# Side-chain replacements in a minibinder against a ParB/Sulfiredoxin domain

The surface covered by the binder was a patchwork of helices, loops and strands, with charged, polar and hydrophobic side chains close together. It belonged to a ParB/Sulfiredoxin domain-containing protein from Betaproteobacteria.

Target sequence, possibly a single domain of the protein: MAKIIPDILKDHILPFDWDVRKVWELSADVIEVLTSEFVYLLKLPLWSSVSKQGLLFDICPMDVIHDPHASIYQAQRLQQTELRYPIEVLTVKGKRWVLDGVHRVAKSFTLNKSALFVRFHDESVIPSIKIG

Starting 80-residue minibinder: PPFESFEEWLKRVLAYLEKELGLTPEEVKELAEILRAENEARDPRDDSFGSRGNERNRRRFTELQERIDELRYGFFPFSQ

Predicted starting complex, target first:
Amino acid sequence: MAKIIPDILKDHILPFDWDVRKVWELSADVIEVLTSEFVYLLKLPLWSSVSKQGLLFDICPMDVIHDPHASIYQAQRLQQTELRYPIEVLTVKGKRWVLDGVHRVAKSFTLNKSALFVRFHDESVIPSIKIG
Amino acid sequence: PPFESFEEWLKRVLAYLEKELGLTPEEVKELAEILRAENEARDPRDDSFGSRGNERNRRRFTELQERIDELRYGFFPFSQ
């Protein structure tokens, strides 16, 4: 099934796929960061629906927070999310991409958590986590 | 409202879908089985989307969404 990426996501999506299990194996300290630093992600259409043309990236996490029927799959993932795991963030040229944890950001926001636990990784890790 | 237990959430979602889409008891049961299987099989640490290392999760996501769409439109097919 093809992925259809809207222009609004162009600067928010990495040009490669990665293996999350390899990200978990990386060495990095856990740092506490304000939840507010990641809330902008909840307003981006990072989650997809299924259409006849393929996967559309047209669902904001905020939509699912307000209405779980906007995506039953994503609502189930949000329900199952465990906040004890840190957010995994890749820093490239001063910009941050979330490799793992958008549902943890969404759940933390819904529960009014002021802080998140994050692990920051620099671009040197890309060869060890990249797929393809 | 804040997040509830999986079973409490499931009851509310199924009741909503049954009413809004006119699902039969058989369709409600099938959807419940799909959602329970997904809940039981999920690695609670994995919160990535679109990663190729999560290909199984991507395929399950696509199949679940297509199944819900089939149930959703089975009573009200779109005219072209």

All structures and binding outcomes were predicted by computation, and none was measured. Each design was made from the running best, initially the starting sequence, which could not be placed on the target with confidence.

## 1. R45G/R52P

When R45G/R52P was made in the binder, predicted binding went down. Two loop arginines gave way to flexible glycine and rigid proline, but without a reliable pose before or after, no contact explained the decline.

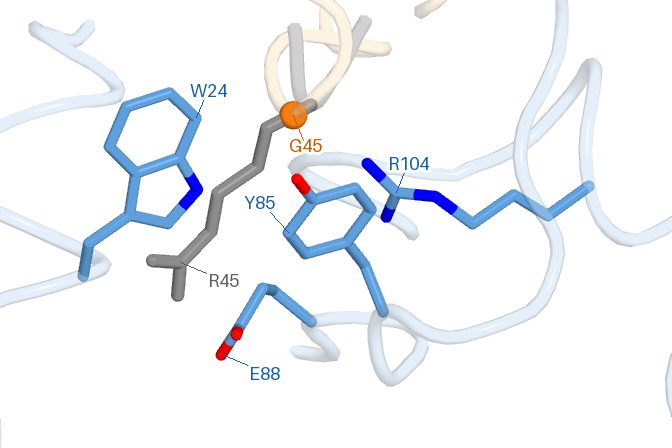
R45G with target Trp24, Tyr85, Glu88 and Arg104, showing the old side chain in gray, the new in orange and target residues in blue. Each close-up shows one of several predicted models, with close polar atoms joined by dashes; only those that persist from model to model count as bonds in the text.

## 2. D47E/E66R

With D47E/E66R in place, the target was predicted to be engaged worse than by the running best. The replacements lengthened an acidic loop residue and reversed a charge in binder helix 3. Placement remained too uncertain to suggest a cause.

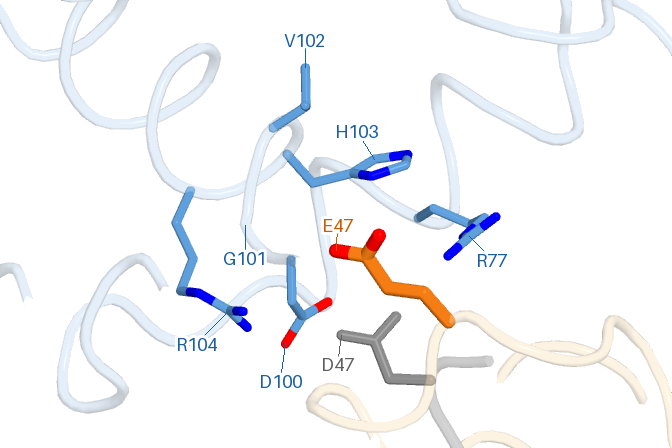
D47E with target Arg77 and Asp100 to Arg104, the old binder laid onto the new pose.

## 3. F61R/Q65I

Variant F61R/Q65I had decreased computed affinity relative to the running best. Binder helix 3 traded an aromatic ring for a positive charge and an amide for a hydrophobic group, again without yielding a dependable pose.

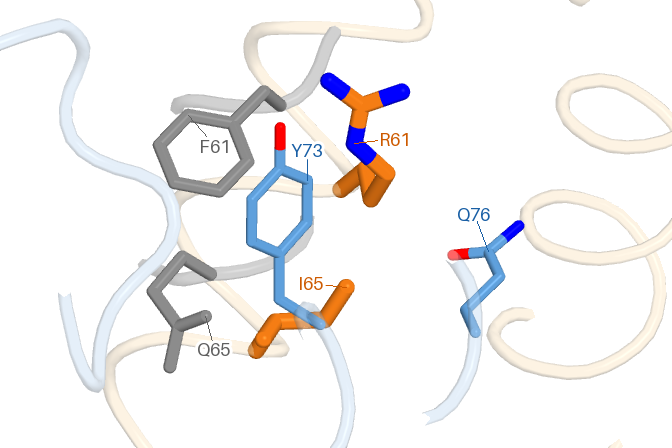
F61R/Q65I with target Tyr73 and Gln76, the old binder laid onto the new pose.

## 4. L21V/F49S/R58Q

Against the running best, L21V/F49S/R58Q won on predicted binding by a wide margin, and a defined pose emerged. Binder Gln58, in helix 3, lay against target Ser51 and Lys52 and hydrogen-bonded to the backbone of Gln53. In the binder's loop, Ser49 grazed target Leu55 and Arg77, while Val21 in binder helix 1 made no lasting contact.

Removing an arginine beside target Lys52 may have eased repulsion, and the small serine may have let the loop settle, but neither effect was isolated. All three replacements were carried forward.

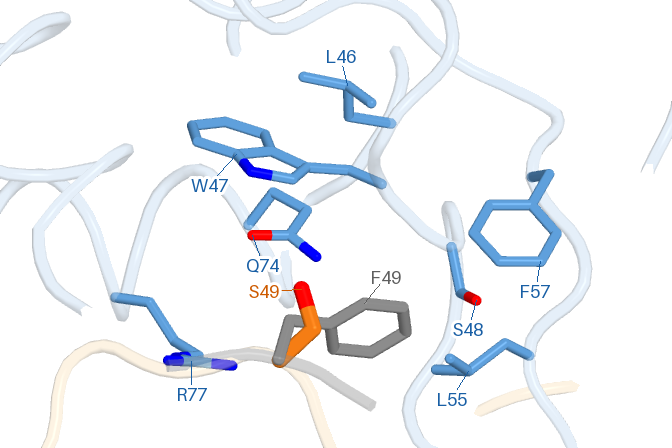
F49S with target residues including Leu55, Phe57, Gln74 and Arg77.

## 5. R45Q/F61S/D69E

The binder was modified through R45Q/F61S/D69E, and its predicted affinity fell steeply. Its loop residue Arg45 had rested on target Trp24 and Tyr85. In binder helix 3, Phe61 had covered target Ile72 and Tyr73, whereas binder Asp69 had only skimmed the surface. The variant had no reliable pose, plausibly because two packing sites were weakened together.

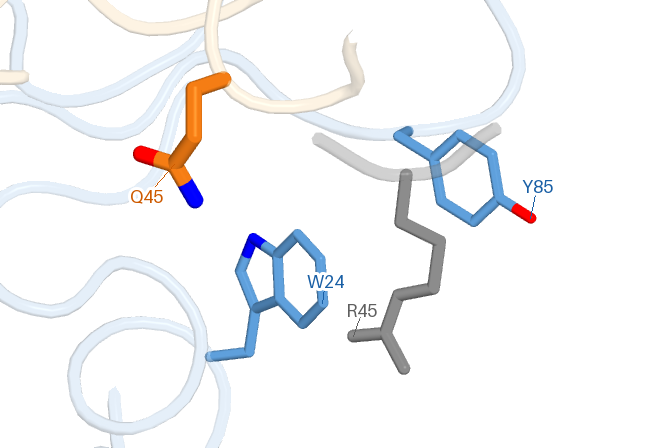
R45Q with target Trp24 and Tyr85, the variant laid onto the earlier pose.

## 6. R45G/T62A

When R45G/T62A was introduced, modelled binding went down. Binder Gly45 kept only faint contact with target Trp24 and Tyr85, and binder Asp47 lost its hydrogen bond to the target Arg104 backbone. Ala62 in binder helix 3 still met target Val50, as threonine had. The missing arginine, whose flat cationic group suits aromatic rings, therefore seemed the likelier cause.

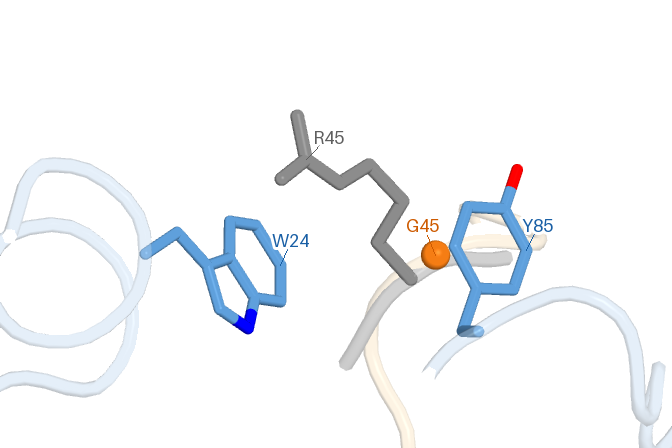
R45G with target Trp24 and Tyr85.

## 7. D43L/S51T

With D43L/S51T in place, predicted engagement was far worse than for the running best. Both binder loop residues had made only glancing contacts, Asp43 with target Arg21 and Trp24, and binder Ser51 with target Ser51 and Gln53. Contacts this light did not explain why the pose became uncertain.

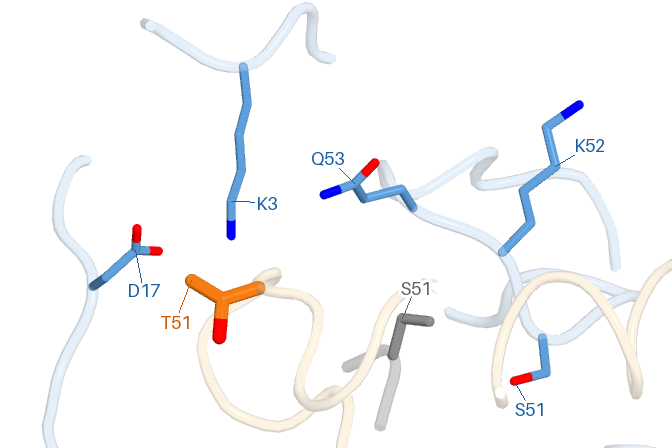
S51T with target residues including Ser51, Lys52 and Gln53, the variant laid onto the earlier pose.

## 8. R45K/D47R

Variant R45K/D47R showed sharply decreased predicted affinity. Binder Asp47 had formed a salt bridge with target Arg77 and hydrogen bonds to the target backbone from Val102 to Arg104. Arg47 instead lay on target Trp24 and Tyr85, near the like charge of Arg119, while binder Lys45 had no stable contact. Other contacts shifted too, suggesting that a site suited to a carboxylate could not hold the long cation.

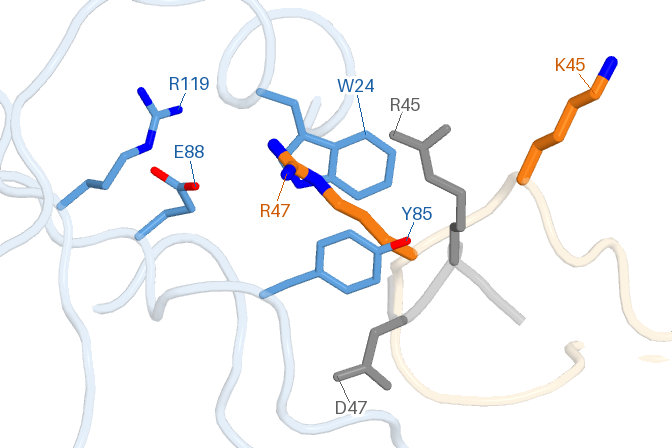
R45K/D47R with target Trp24, Tyr85, Glu88 and Arg119, the old binder laid onto the new pose.

## 9. W9N/R72Y

Against the running best, W9N/R72Y was predicted to lose heavily on binding. Trp9 in binder helix 1 had packed across target Ala75, Gln76 and Gln79. Arg72 in binder helix 3 had paired with target Asp67 and hydrogen-bonded to the target His69 backbone. Asparagine lacks the broad ring and tyrosine the charge, so either could have accounted for the loss of a defined pose.

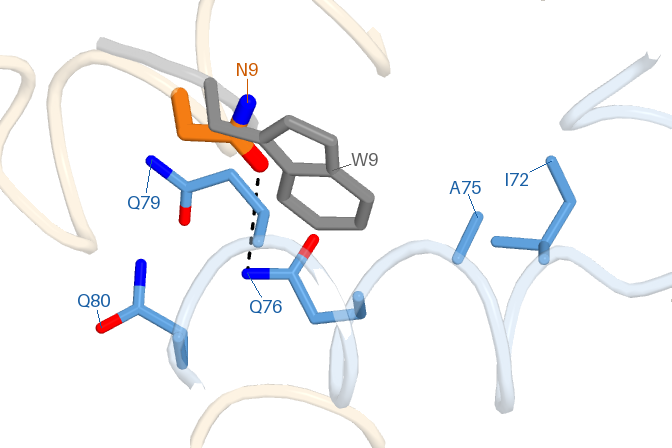
W9N with target residues including Ala75, Gln76 and Gln79.

## 10. P2E/T62V

Through P2E/T62V, the binder's predicted affinity rose. Binder Glu2, near the N terminus, brushed target Leu111 as proline had, and binder Val62 retained the packing on target Val50. Exchanging threonine's hydroxyl for a methyl may have suited that hydrophobic partner, though the unchanged contacts left the cause open. Both replacements entered the running best.

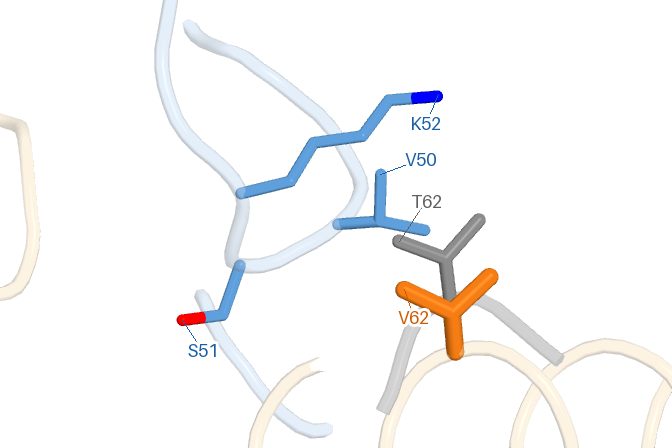
T62V with target Val50, Ser51 and Lys52.

## 11. D47K/F78Y

When D47K/F78Y was made, computed binding went down steeply. Binder Lys47 merely grazed target Arg77, giving up the aspartate's salt bridge and hydrogen bonds, and neighbouring loop contacts also disappeared. Binder position 78 had no persistent contact with either ring, which pointed to the charge reversal as the probable cause.

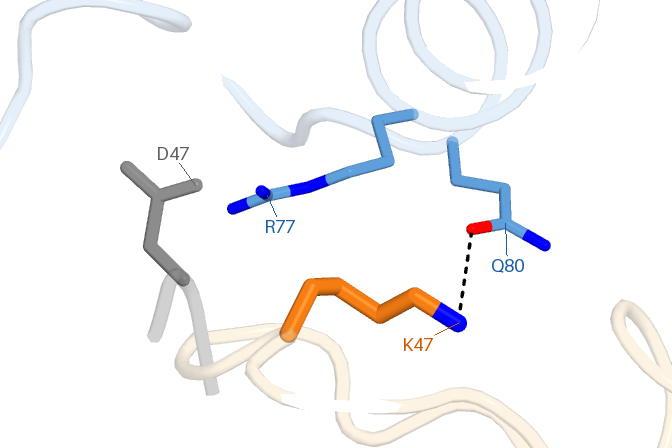
D47K with target Arg77 and Gln80, the old binder laid onto the new pose.

## 12. Y16Q/D47P/S79E

With Y16Q/D47P/S79E in place, the target was expected to be engaged worse than by the running best. Binder Pro47 kept a backbone hydrogen bond to target Arg77 and packed against it, but lost the carboxylate's interactions, probably the main cost. Gln16 in binder helix 1 preserved tyrosine's packing on target His69 and added a hydrogen bond. In the binder's tail, Glu79 lost a faint contact with target Asp58.

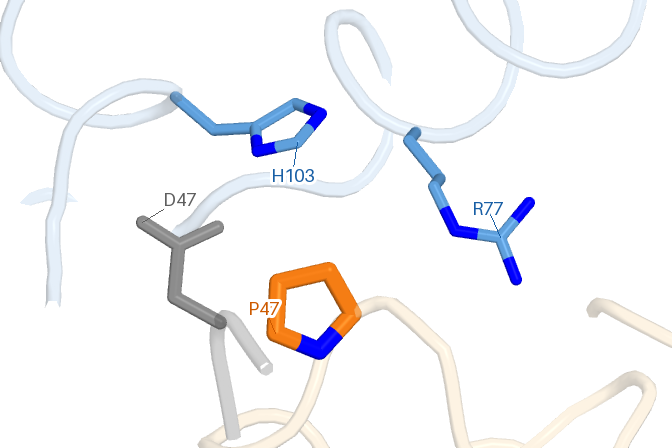
D47P with target Arg77 and His103, the old binder laid onto the new pose.

## 13. P44Q/F61S

Variant P44Q/F61S had greatly decreased modelled affinity. Binder Phe61 had spanned target Ser51, Ile72 and Tyr73, whereas serine scarcely reached the first of these. Binder Gln44 lost the loop proline's packing on target Glu82, and contacts rearranged elsewhere. Lost aromatic packing and a looser loop may both have contributed.

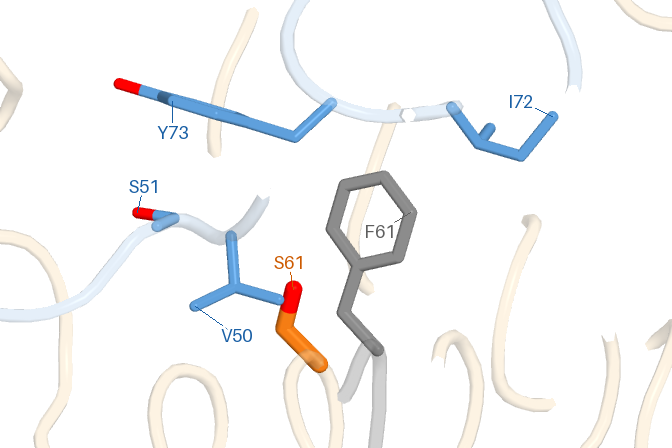
F61S with target Val50, Ser51, Ile72 and Tyr73.

## 14. F3L/R42K

Against the running best, F3L/R42K roughly tied on predicted binding. Binder Phe3 had lain on target Lys107 and Leu111, while leucine only brushed Lys107. In the binder's loop, Lys42 lost arginine's hydrogen bonds to target Tyr73 and Gln80 but still packed against Gln80, near the positive target Arg77. The lost contacts appeared dispensable in this combination, and the pair was not retained.

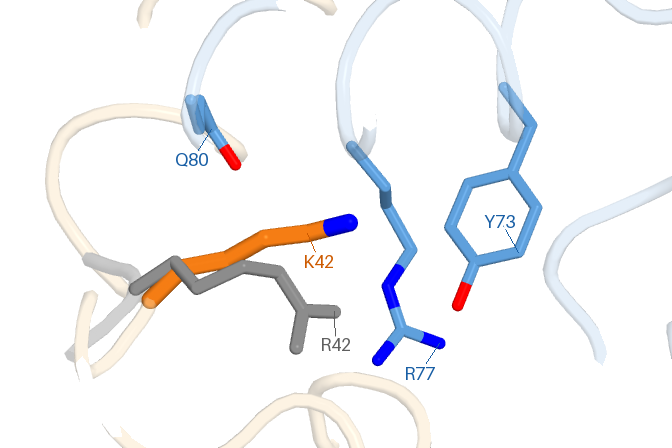
R42K with target Tyr73, Arg77 and Gln80.

## 15. S5A/R42K

The binder was modified through S5A/R42K, and its expected affinity fell. Binder Lys42 retained only packing on target Gln80, and binder Ala5, like serine, lightly touched target Gln79. Because R42K had also appeared in a tie, its effect may have depended on its partner, or S5A carried a cost that the contacts did not reveal.

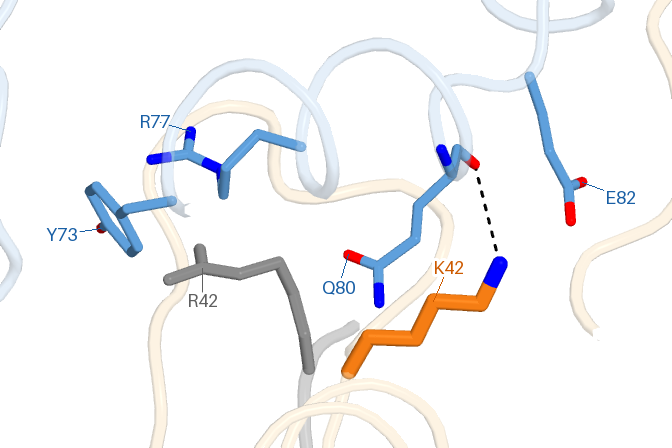
R42K with target Tyr73, Arg77, Gln80 and Glu82.

## 16. L35V/R45L/D69S

When L35V/R45L/D69S was made, predicted binding dropped sharply and no dependable pose remained. Leu35 in binder helix 2 had packed against target Ile72 and Gln76, and binder Arg45 against target Trp24 and Tyr85, while binder Asp69 had been peripheral. Valine's shorter reach and the loss of a cation beside the rings were both plausible causes.

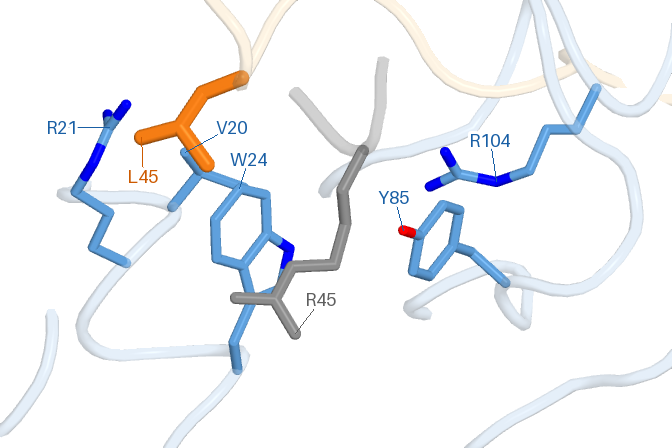
R45L with target residues including Trp24, Tyr85 and Arg104, the variant laid onto the earlier pose.

## 17. G53A/N57D

With G53A/N57D in place, the target was predicted to be engaged better than by the running best. Neither binder position, 53 in the loop or 57 in helix 3, contacted the target consistently before or after. Binder Ser51 gained packing on target Tyr73, while binder Arg42 lost its hydrogen bond to target Gln80. The benefit may have been indirect, perhaps through a stiffer loop. Both replacements were kept.

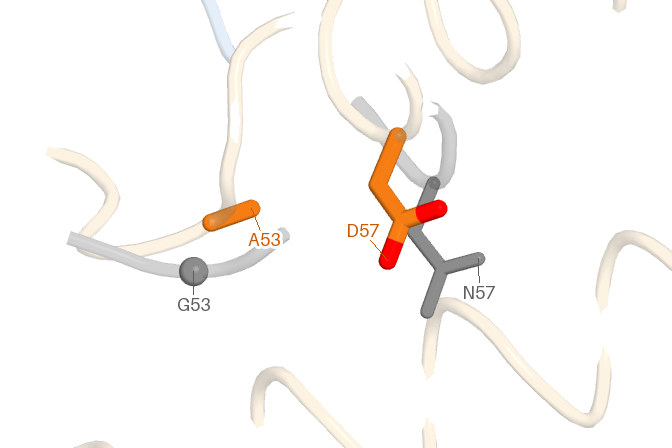
G53A/N57D, with no target residue close enough to be drawn.

## The final design and the target's preferences

Design 17 was the best overall, carrying P2E/L21V/F49S/G53A/N57D/R58Q/T62V. It had a confidently modelled interface and far better predicted binding than the start.

Final sequence: PEFESFEEWLKRVLAYLEKEVGLTPEEVKELAEILRAENEARDPRDDSSGSRANERDQRRFVELQERIDELRYGFFPFSQ

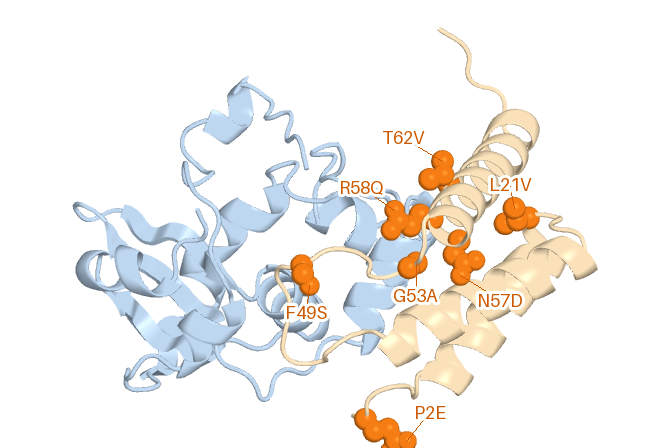
The final complex, with the target in pale blue, the binder in pale orange and side chains that differ from the start as orange spheres.

The predictions favored a binder loop with aspartate at 47, pairing with target Arg77 and hydrogen-bonding to the backbone of Gly101 to Arg104. They also favored arginine at binder position 45, lying on target Trp24 and Tyr85 and bridging to Glu88. On binder helix 3, they preferred a neutral amide at 58 near target Gln53, an aromatic ring at 61 over target Ile72 and Tyr73, valine at 62 against target Val50, and arginine at 72 beside target Asp67. Binder Trp9 and Leu35 supplied bulky packing around target Gln76.

Because replacements always came in groups, each preference remained an inference. Within that limit, the predictions favored serine at binder position 49, alanine at 53 and aspartate at 57, with binder Asp43 and Ser51 left intact. They disfavored shrinking the large packing residues, removing Arg45 and, especially, placing a positive charge at binder position 47.